The target is a PRD domain-containing protein from Bacillaceae: MELQELENRLNILLEQEVIDEHAYAVTIDAYKEVINLLNIERLEQGEMLFTHLPMALTRIGNGEEVEGPDSGMMQEVKNSSNYPKAKSLLGFVERNWVKSLPQEEKDFLKLHFTNVLNINEGVK

The starting design is a 68-residue minibinder: SRRSFERMLKYLRKQENDAERYVRVIVEALVKNGDPEEAEKLADKFREEFKSFMKYMFKILEKEEENQ

Backbone model:
Amino acid sequence: MELQELENRLNILLEQEVIDEHAYAVTIDAYKEVINLLNIERLEQGEMLFTHLPMALTRIGNGEEVEGPDSGMMQEVKNSSNYPKAKSLLGFVERNWVKSLPQEEKDFLKLHFTNVLNINEGVK
Amino acid sequence: SRRSFERMLKYLRKQENDAERYVRVIVEALVKNGDPEEAEKLADKFREEFKSFMKYMFKILEKEEENQ
């Protein structure tokens, strides 16, 4: 996935009122942050992550709740060498979103970020 | 365990259904705008990436059980 591909997808979702401008902006900025951390221009596994992120932000904005990963799953996520970077990316999303993120959504974002970072490790 | 596996499947099915709605909006718009090849490419790529995400989730479950 490249930035222009993501922009095209998010523009459609915005025009169809599936996401709002804030979810759009945070998603774009998160993509740029990931690309910058990895020092790459094309992101593998980007379609899943960058569909999940605006969907999760919209859920939070609507007050919808989800069940989070269990503690055993999160322990395995924390064992990844990329977990510190995943936490940094979550912190970026939190600073750019005006509402508090529920722990369940934070845990899933960490899981998604860790997966993408693992896949793109050594691509460059 | 079977209970952890079944809960994972339920979660993955919910994630697939929710994300499919978003992907369908994009696919339908691409077709309407005269780009059915890009629509098919996106649909195929999302399906491939969701399968990869499922494998990752089950690998996490396997490692959790190995550490018990």
């Amino acid at each position: 996935m490249e930035l222009q591909e993501l922009e095209n997808r998010l523009n459609i979702l915005l025009e169809q009122e599936v996401i709002d401008e804030h979810a759009y902006a945070v998603t774009i900025d998160a993509y740029k942050e990931v690309i910058n951390l990895l020092n790459i221009e094309r992101l593998e596994q980007g379609e899943m992550l960058f569909t999940h992120l605006p969907m999760a932000l919209t859920r939070i904005g609507n007050g919808e709740e989800v069940e989070g990963p269990d503690s055993g799953m999160m322990q395995e996520v924390k064992n990844s060498s990329n977990y510190p970077k995943a936490k940094s990316l979550l912190g970026f999303v939190e600073r750019n979103w005006v509402k508090s993120l529920p722990q369940e959504e934070k845990d899933f974002l960490k899981l998604h970020f860790t997966n993408v970072l693992n896949i793109n490790e050594g691509v460059k | 365990s079977r209970r952890s596996f079944e809960r994972m499947l339920k979660y993955l099915r919910k994630q697939e259904n929710d994300a499919e709605r978003y992907v369908r909006v994009i696919v339908e718009a691409l077709v309407k705008n005269g780009d059915p090849e890009e629509a098919e490419k996106l649909a195929d790529k999302f399906r491939e990436e969701f399968k990869s995400f499922m494998k990752y989730m089950f690998k996490i479950l396997e490692k959790e059980e190995e550490n018990q």

The binder lays two helices across the target. The first runs along target I12, L13, M55 and F108, the second along M48, L111 and M73, with charged residues such as R9, D70 and E76 nearby. Every structure and binding verdict here comes from computation, not experiment. Each mutant is compared with its parent, the best design so far.

Is the I26D, I60M mutant predicted to improve on the parent? No, they are roughly equal. In helix 1, D26 keeps isoleucine's neighbors and adds a salt bridge to target R9, perhaps offsetting the cost of a charge beside I12 and L13. In helix 2, M60 trades target M73 for V77.

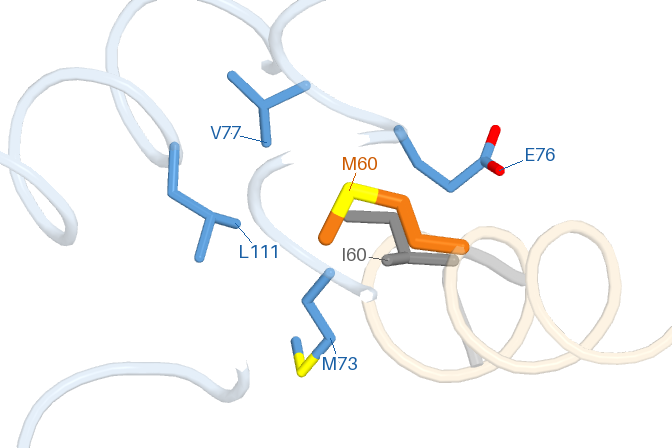
I60M near target M73, E76, V77 and L111, with the old side chain gray, the new one orange and target residues blue. In every panel, a dashed line is a polar contact in that particular model; a bond that most other predictions lack is treated as absent in the text.

For predicted binding, is Y22I with E49H an upgrade or a downgrade? A downgrade. In helix 1, Y22 spans target L13, V18, I19 and M55, while the smaller isoleucine gives up V18 and I19 and picks up T51. In helix 2, H49 loses glutamate's hydrogen bonds involving the backbone around target Q45 to M48, though it still bonds to E47. Either loss could matter.

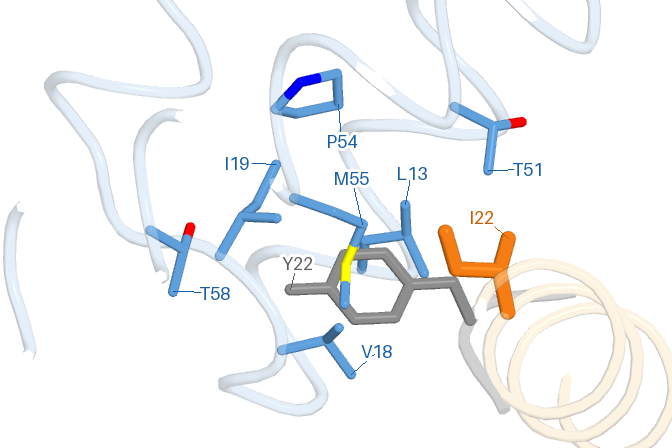
Y22I near target L13, V18, I19, T51 and M55.

Weaker or stronger in the model: the binder with Q15H and L30I? Weaker. Both are in helix 1. H15 rests against target F108 but lacks glutamine's hydrogen bond to H52, and I30 only grazes target I12, which leucine packed against. Their effects cannot be separated.

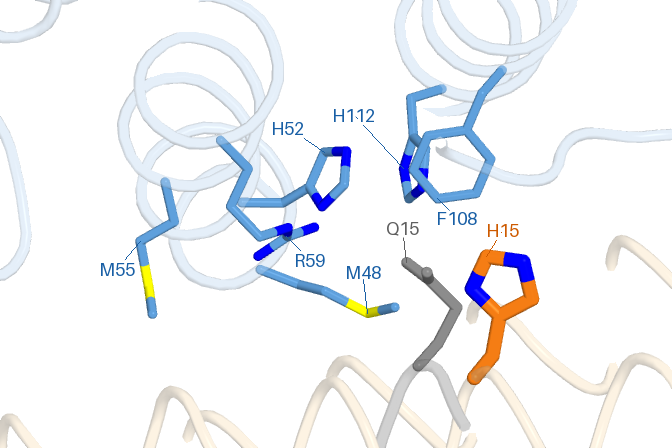
Q15H near target H52, R59 and F108.

After Y56E, how well is this binder expected to bind? Probably less well than before. The helix 2 tyrosine lies against target L111 and N115 and hydrogen-bonds to L111's backbone. Glutamate keeps only N115, and a charge is likely a poor substitute for a ring beside leucine.

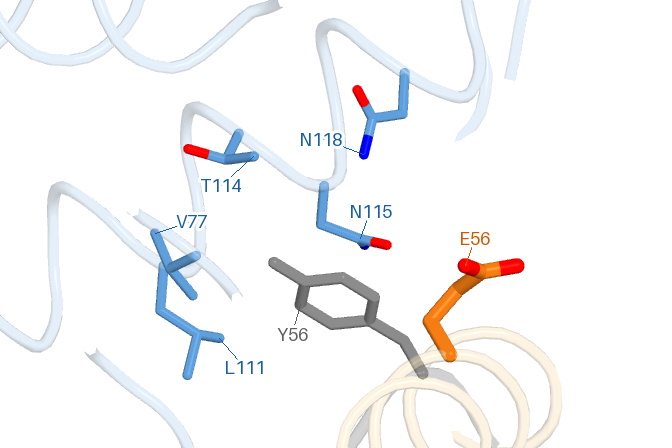
Y56E near target L111, T114 and N115.

Would ordering I26V with L42V give me a better binder? No, the prediction is an equivalent one. V26 lets go of target I12 but holds R9 and L13, and V42 in helix 2 still reaches R9. Slightly smaller hydrophobic side chains seem sufficient here.

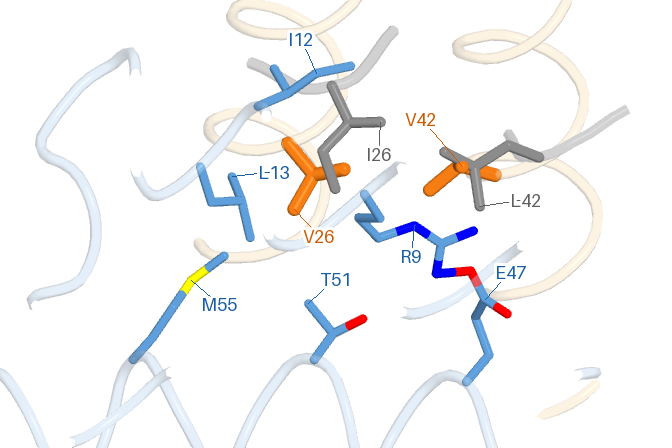
I26V and L42V near target R9, I12 and L13.

Is Y11A predicted to be a poorer binder than the parent? No, a better one, and it becomes the parent. Alanine keeps tyrosine's contact with target F108 and adds E67. Further along helix 1, K14 gains a salt bridge to target E64 and Q15 reaches F108, though R7 loses its bridge to target D70. Removing the bulky ring may let the helix settle more comfortably.

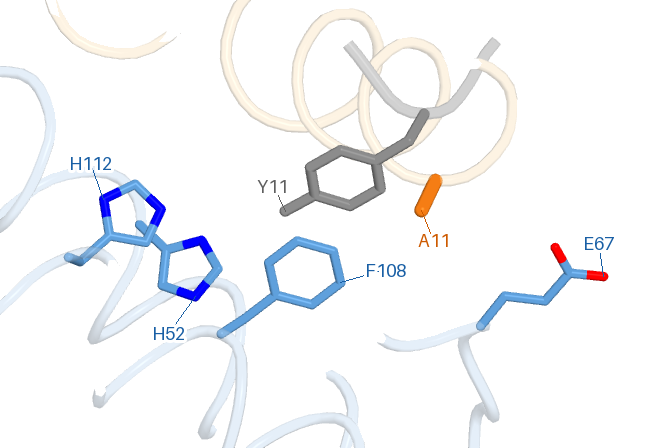
Y11A near target E67 and F108.

Does the model rate F46Q as an improvement? No, a step backward. In helix 2, phenylalanine packs against target M48 and T51, whereas glutamine offers just a hydrogen bond to T51. That apparently cannot replace hydrophobic contact with the methionine.

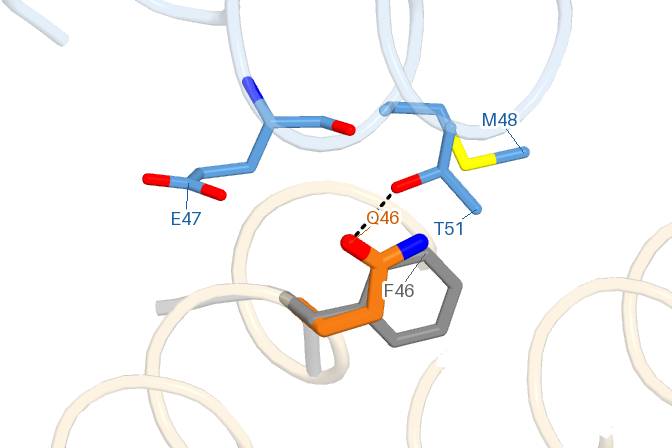
F46Q near target E47, M48 and T51.

Is F50T a predicted upgrade or downgrade? Neither; a sideways move. One helical turn past F46, threonine nearly loses the ring's contact with target M48. Binder F53 now reaches that methionine, which may compensate.

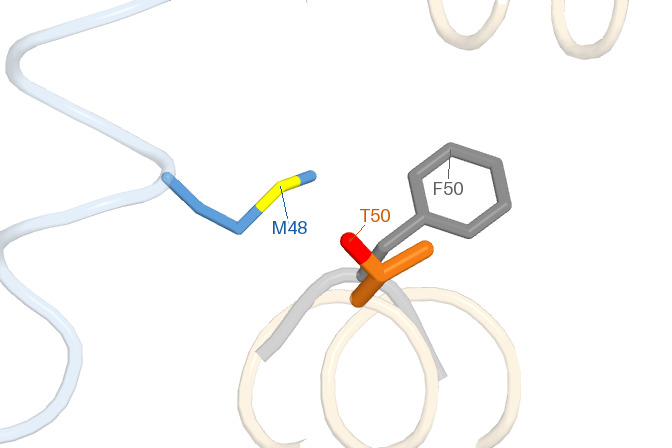
F50T beside target M48.

Weaker or stronger, as computed: the binder with R7N? Neither. In this parent, the helix 1 arginine only brushes target E67 and D70, and asparagine brushes D70, so there seems little to lose.

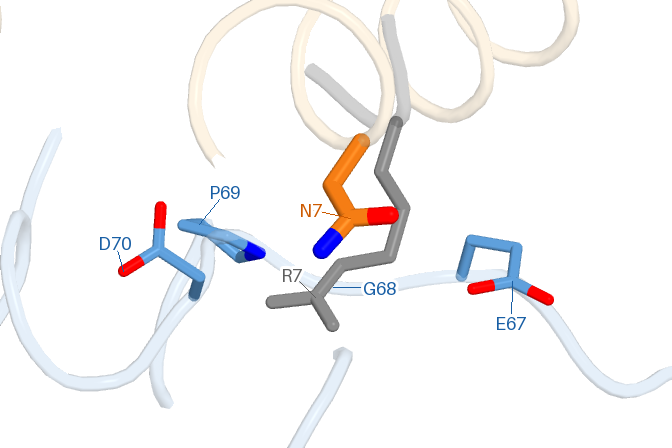
R7N near target E67 and D70.

After Y56F and I60L, what binding should we expect? Probably better than before, and both changes carry forward. F56 keeps target L111 and N115 and adds T114; the tyrosine's hydrogen bond had already disappeared with Y11A. L60 keeps target M73 and E76 and adds V77. Broader packing by helix 2 is a plausible reason, though neither change is tested alone.

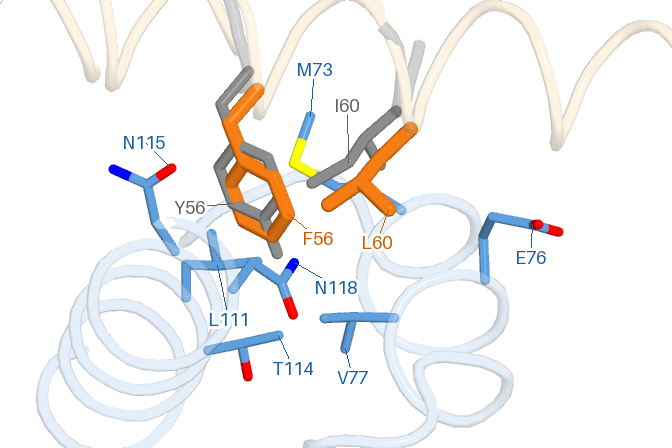
Y56F and I60L near target M73, E76, V77, L111, T114 and N115.

Would ordering L30M with F56Y get me a better binder? No, an equivalent one, by prediction. M30 only skims target R9 and I12, where leucine packed on I12, and Y56 gives up target T114. The tie suggests that either ring serves at 56, and cautions against crediting the previous gain to F56 alone.

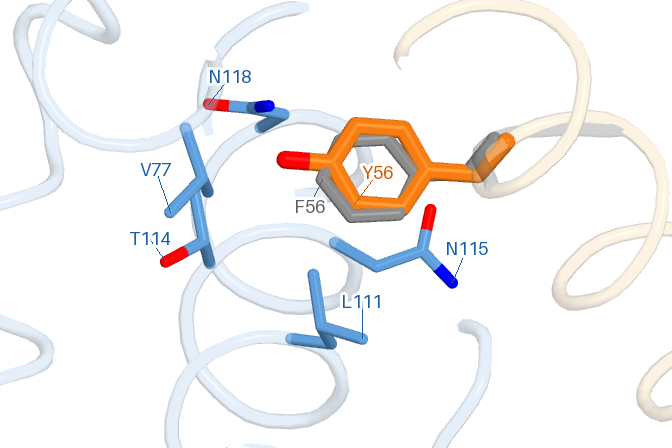
F56Y near target L111, T114 and N115.

Is the M8F, Q15E mutant modelled as a poorer binder? No, it is better, and becomes the parent. F8 extends methionine's contact with target M73 to loop residues P69 and D70, while binder S4 and F5 gain hydrogen bonds to that loop. E15 retains target H52 and F108 and adds a salt bridge to R59, despite the like charge of nearby E105. Either change, or both, could be responsible.

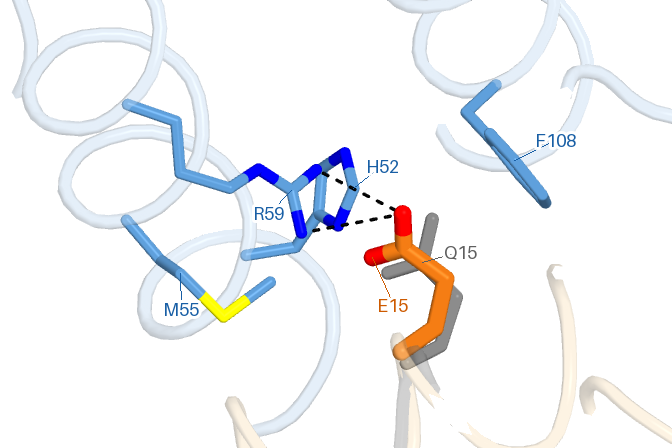
Q15E near target H52, M55, R59 and F108.

Is R21L with E49S predicted to beat the parent? No, it is a step backward. Neither residue at 21, in helix 1, makes lasting contact with the target. S49 still bonds to the backbone of target Q45 and M48, but no longer E47. Far away, binder S4 and F5 lose hydrogen bonds to target D70 and S71. The local contacts do not clearly explain the drop.

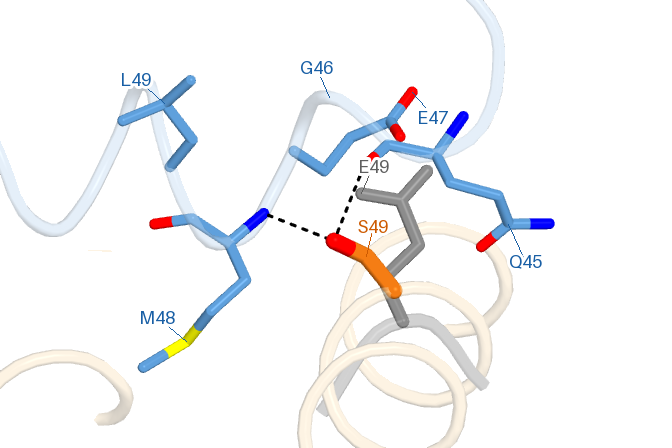
E49S near target Q45, G46, E47 and M48.

For computed binding, is D18Y with F53M an upgrade or a downgrade? A large downgrade. In helix 1, D18 touches target M55 and forms a salt bridge with R59. Tyrosine abandons both for H52, V66 and F108, and binder S4 and F5 again lose loop bonds. In helix 2, M53 keeps target L111, H112 and N115, so suspicion falls on Y18, without proof.

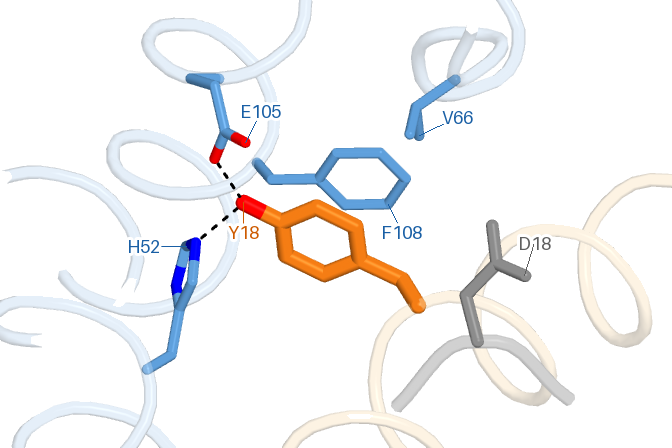
D18Y near target H52, V66, E105 and F108, with the old binder laid onto the new pose.

Weaker or stronger in prediction: F46Q on the current parent? Much weaker. Glutamine again bonds to target T51, and now touches E47, but forfeits M48. Hydrogen bonds from binder S4 and F5 also go. The same result in two backgrounds suggests that this spot needs hydrophobic packing.

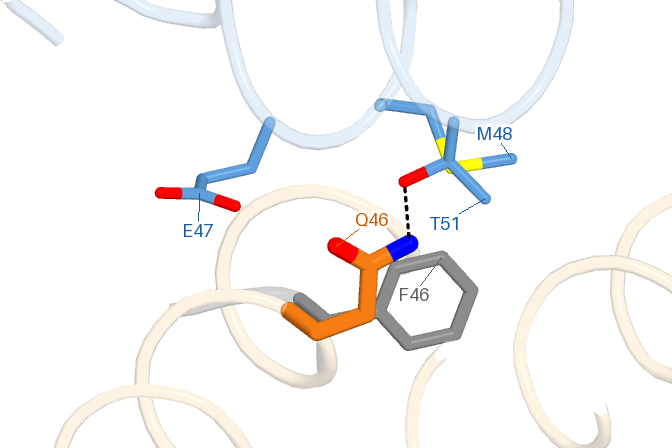
F46Q near target E47, M48 and T51.

After D18Y and I26V, how well is the binder expected to bind? Probably far less well than before. The binder shifts position: Y18 leaves target M55 and R59 for H52, F108 and a hydrogen bond to E105, while V26 slides from R9 and I12 toward T51 and M55. Since V26 was tolerated earlier, the bulky, uncharged tyrosine is the likelier cause.

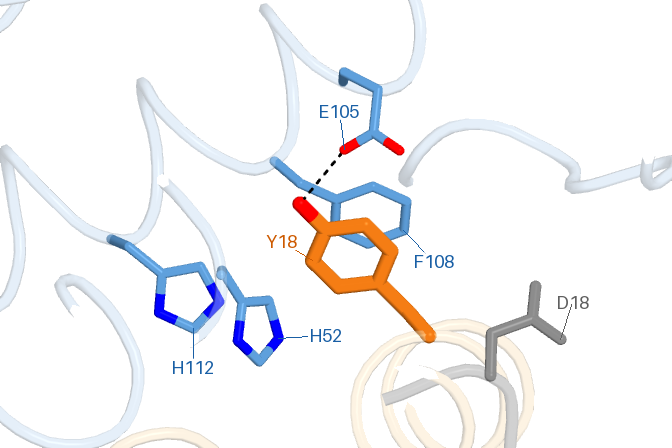
D18Y near target H52, E105, F108 and H112, with the old binder laid onto the new pose.

The best design overall carries M8F, Y11A, Q15E, Y56F and I60L. It is predicted to bind far better than the start, with a confidently modelled interface: SRRSFERFLKALRKEENDAERYVRVIVEALVKNGDPEEAEKLADKFREEFKSFMKFMFKLLEKEEENQ

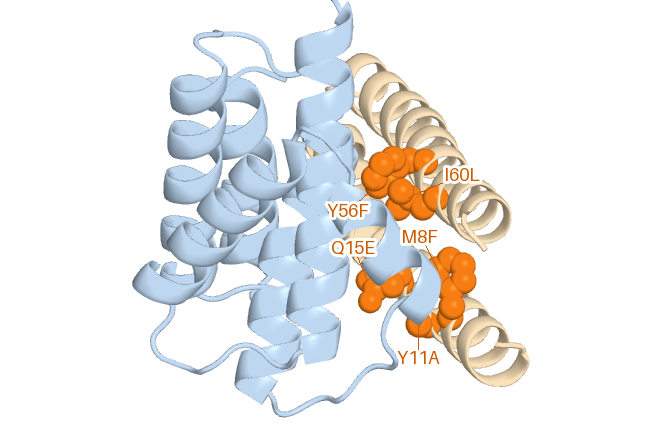
The final complex, with the target pale blue, the binder pale orange and side chains that differ from the start as orange spheres.

So what does this target want? The predictions favor hydrophobic packing in helix 2: F46 against target M48, an aromatic ring at 56 beside L111, and leucine at 60 reaching M73 and V77. In helix 1, they favor a small residue at 11 by target F108, and the pairing of F8 on the target's P69 to M73 stretch with E15 at H52 and R59. D18 beside target R59, Y22 over L13, V18 and I19, and E49 along the Q45 to M48 backbone look worth keeping, though each was changed only alongside another residue.

Binder positions 7, 26, 42 and 50 appear more forgiving. The predictions argue against glutamine at 46, glutamate at 56 and, less directly, a bulky ring at 18.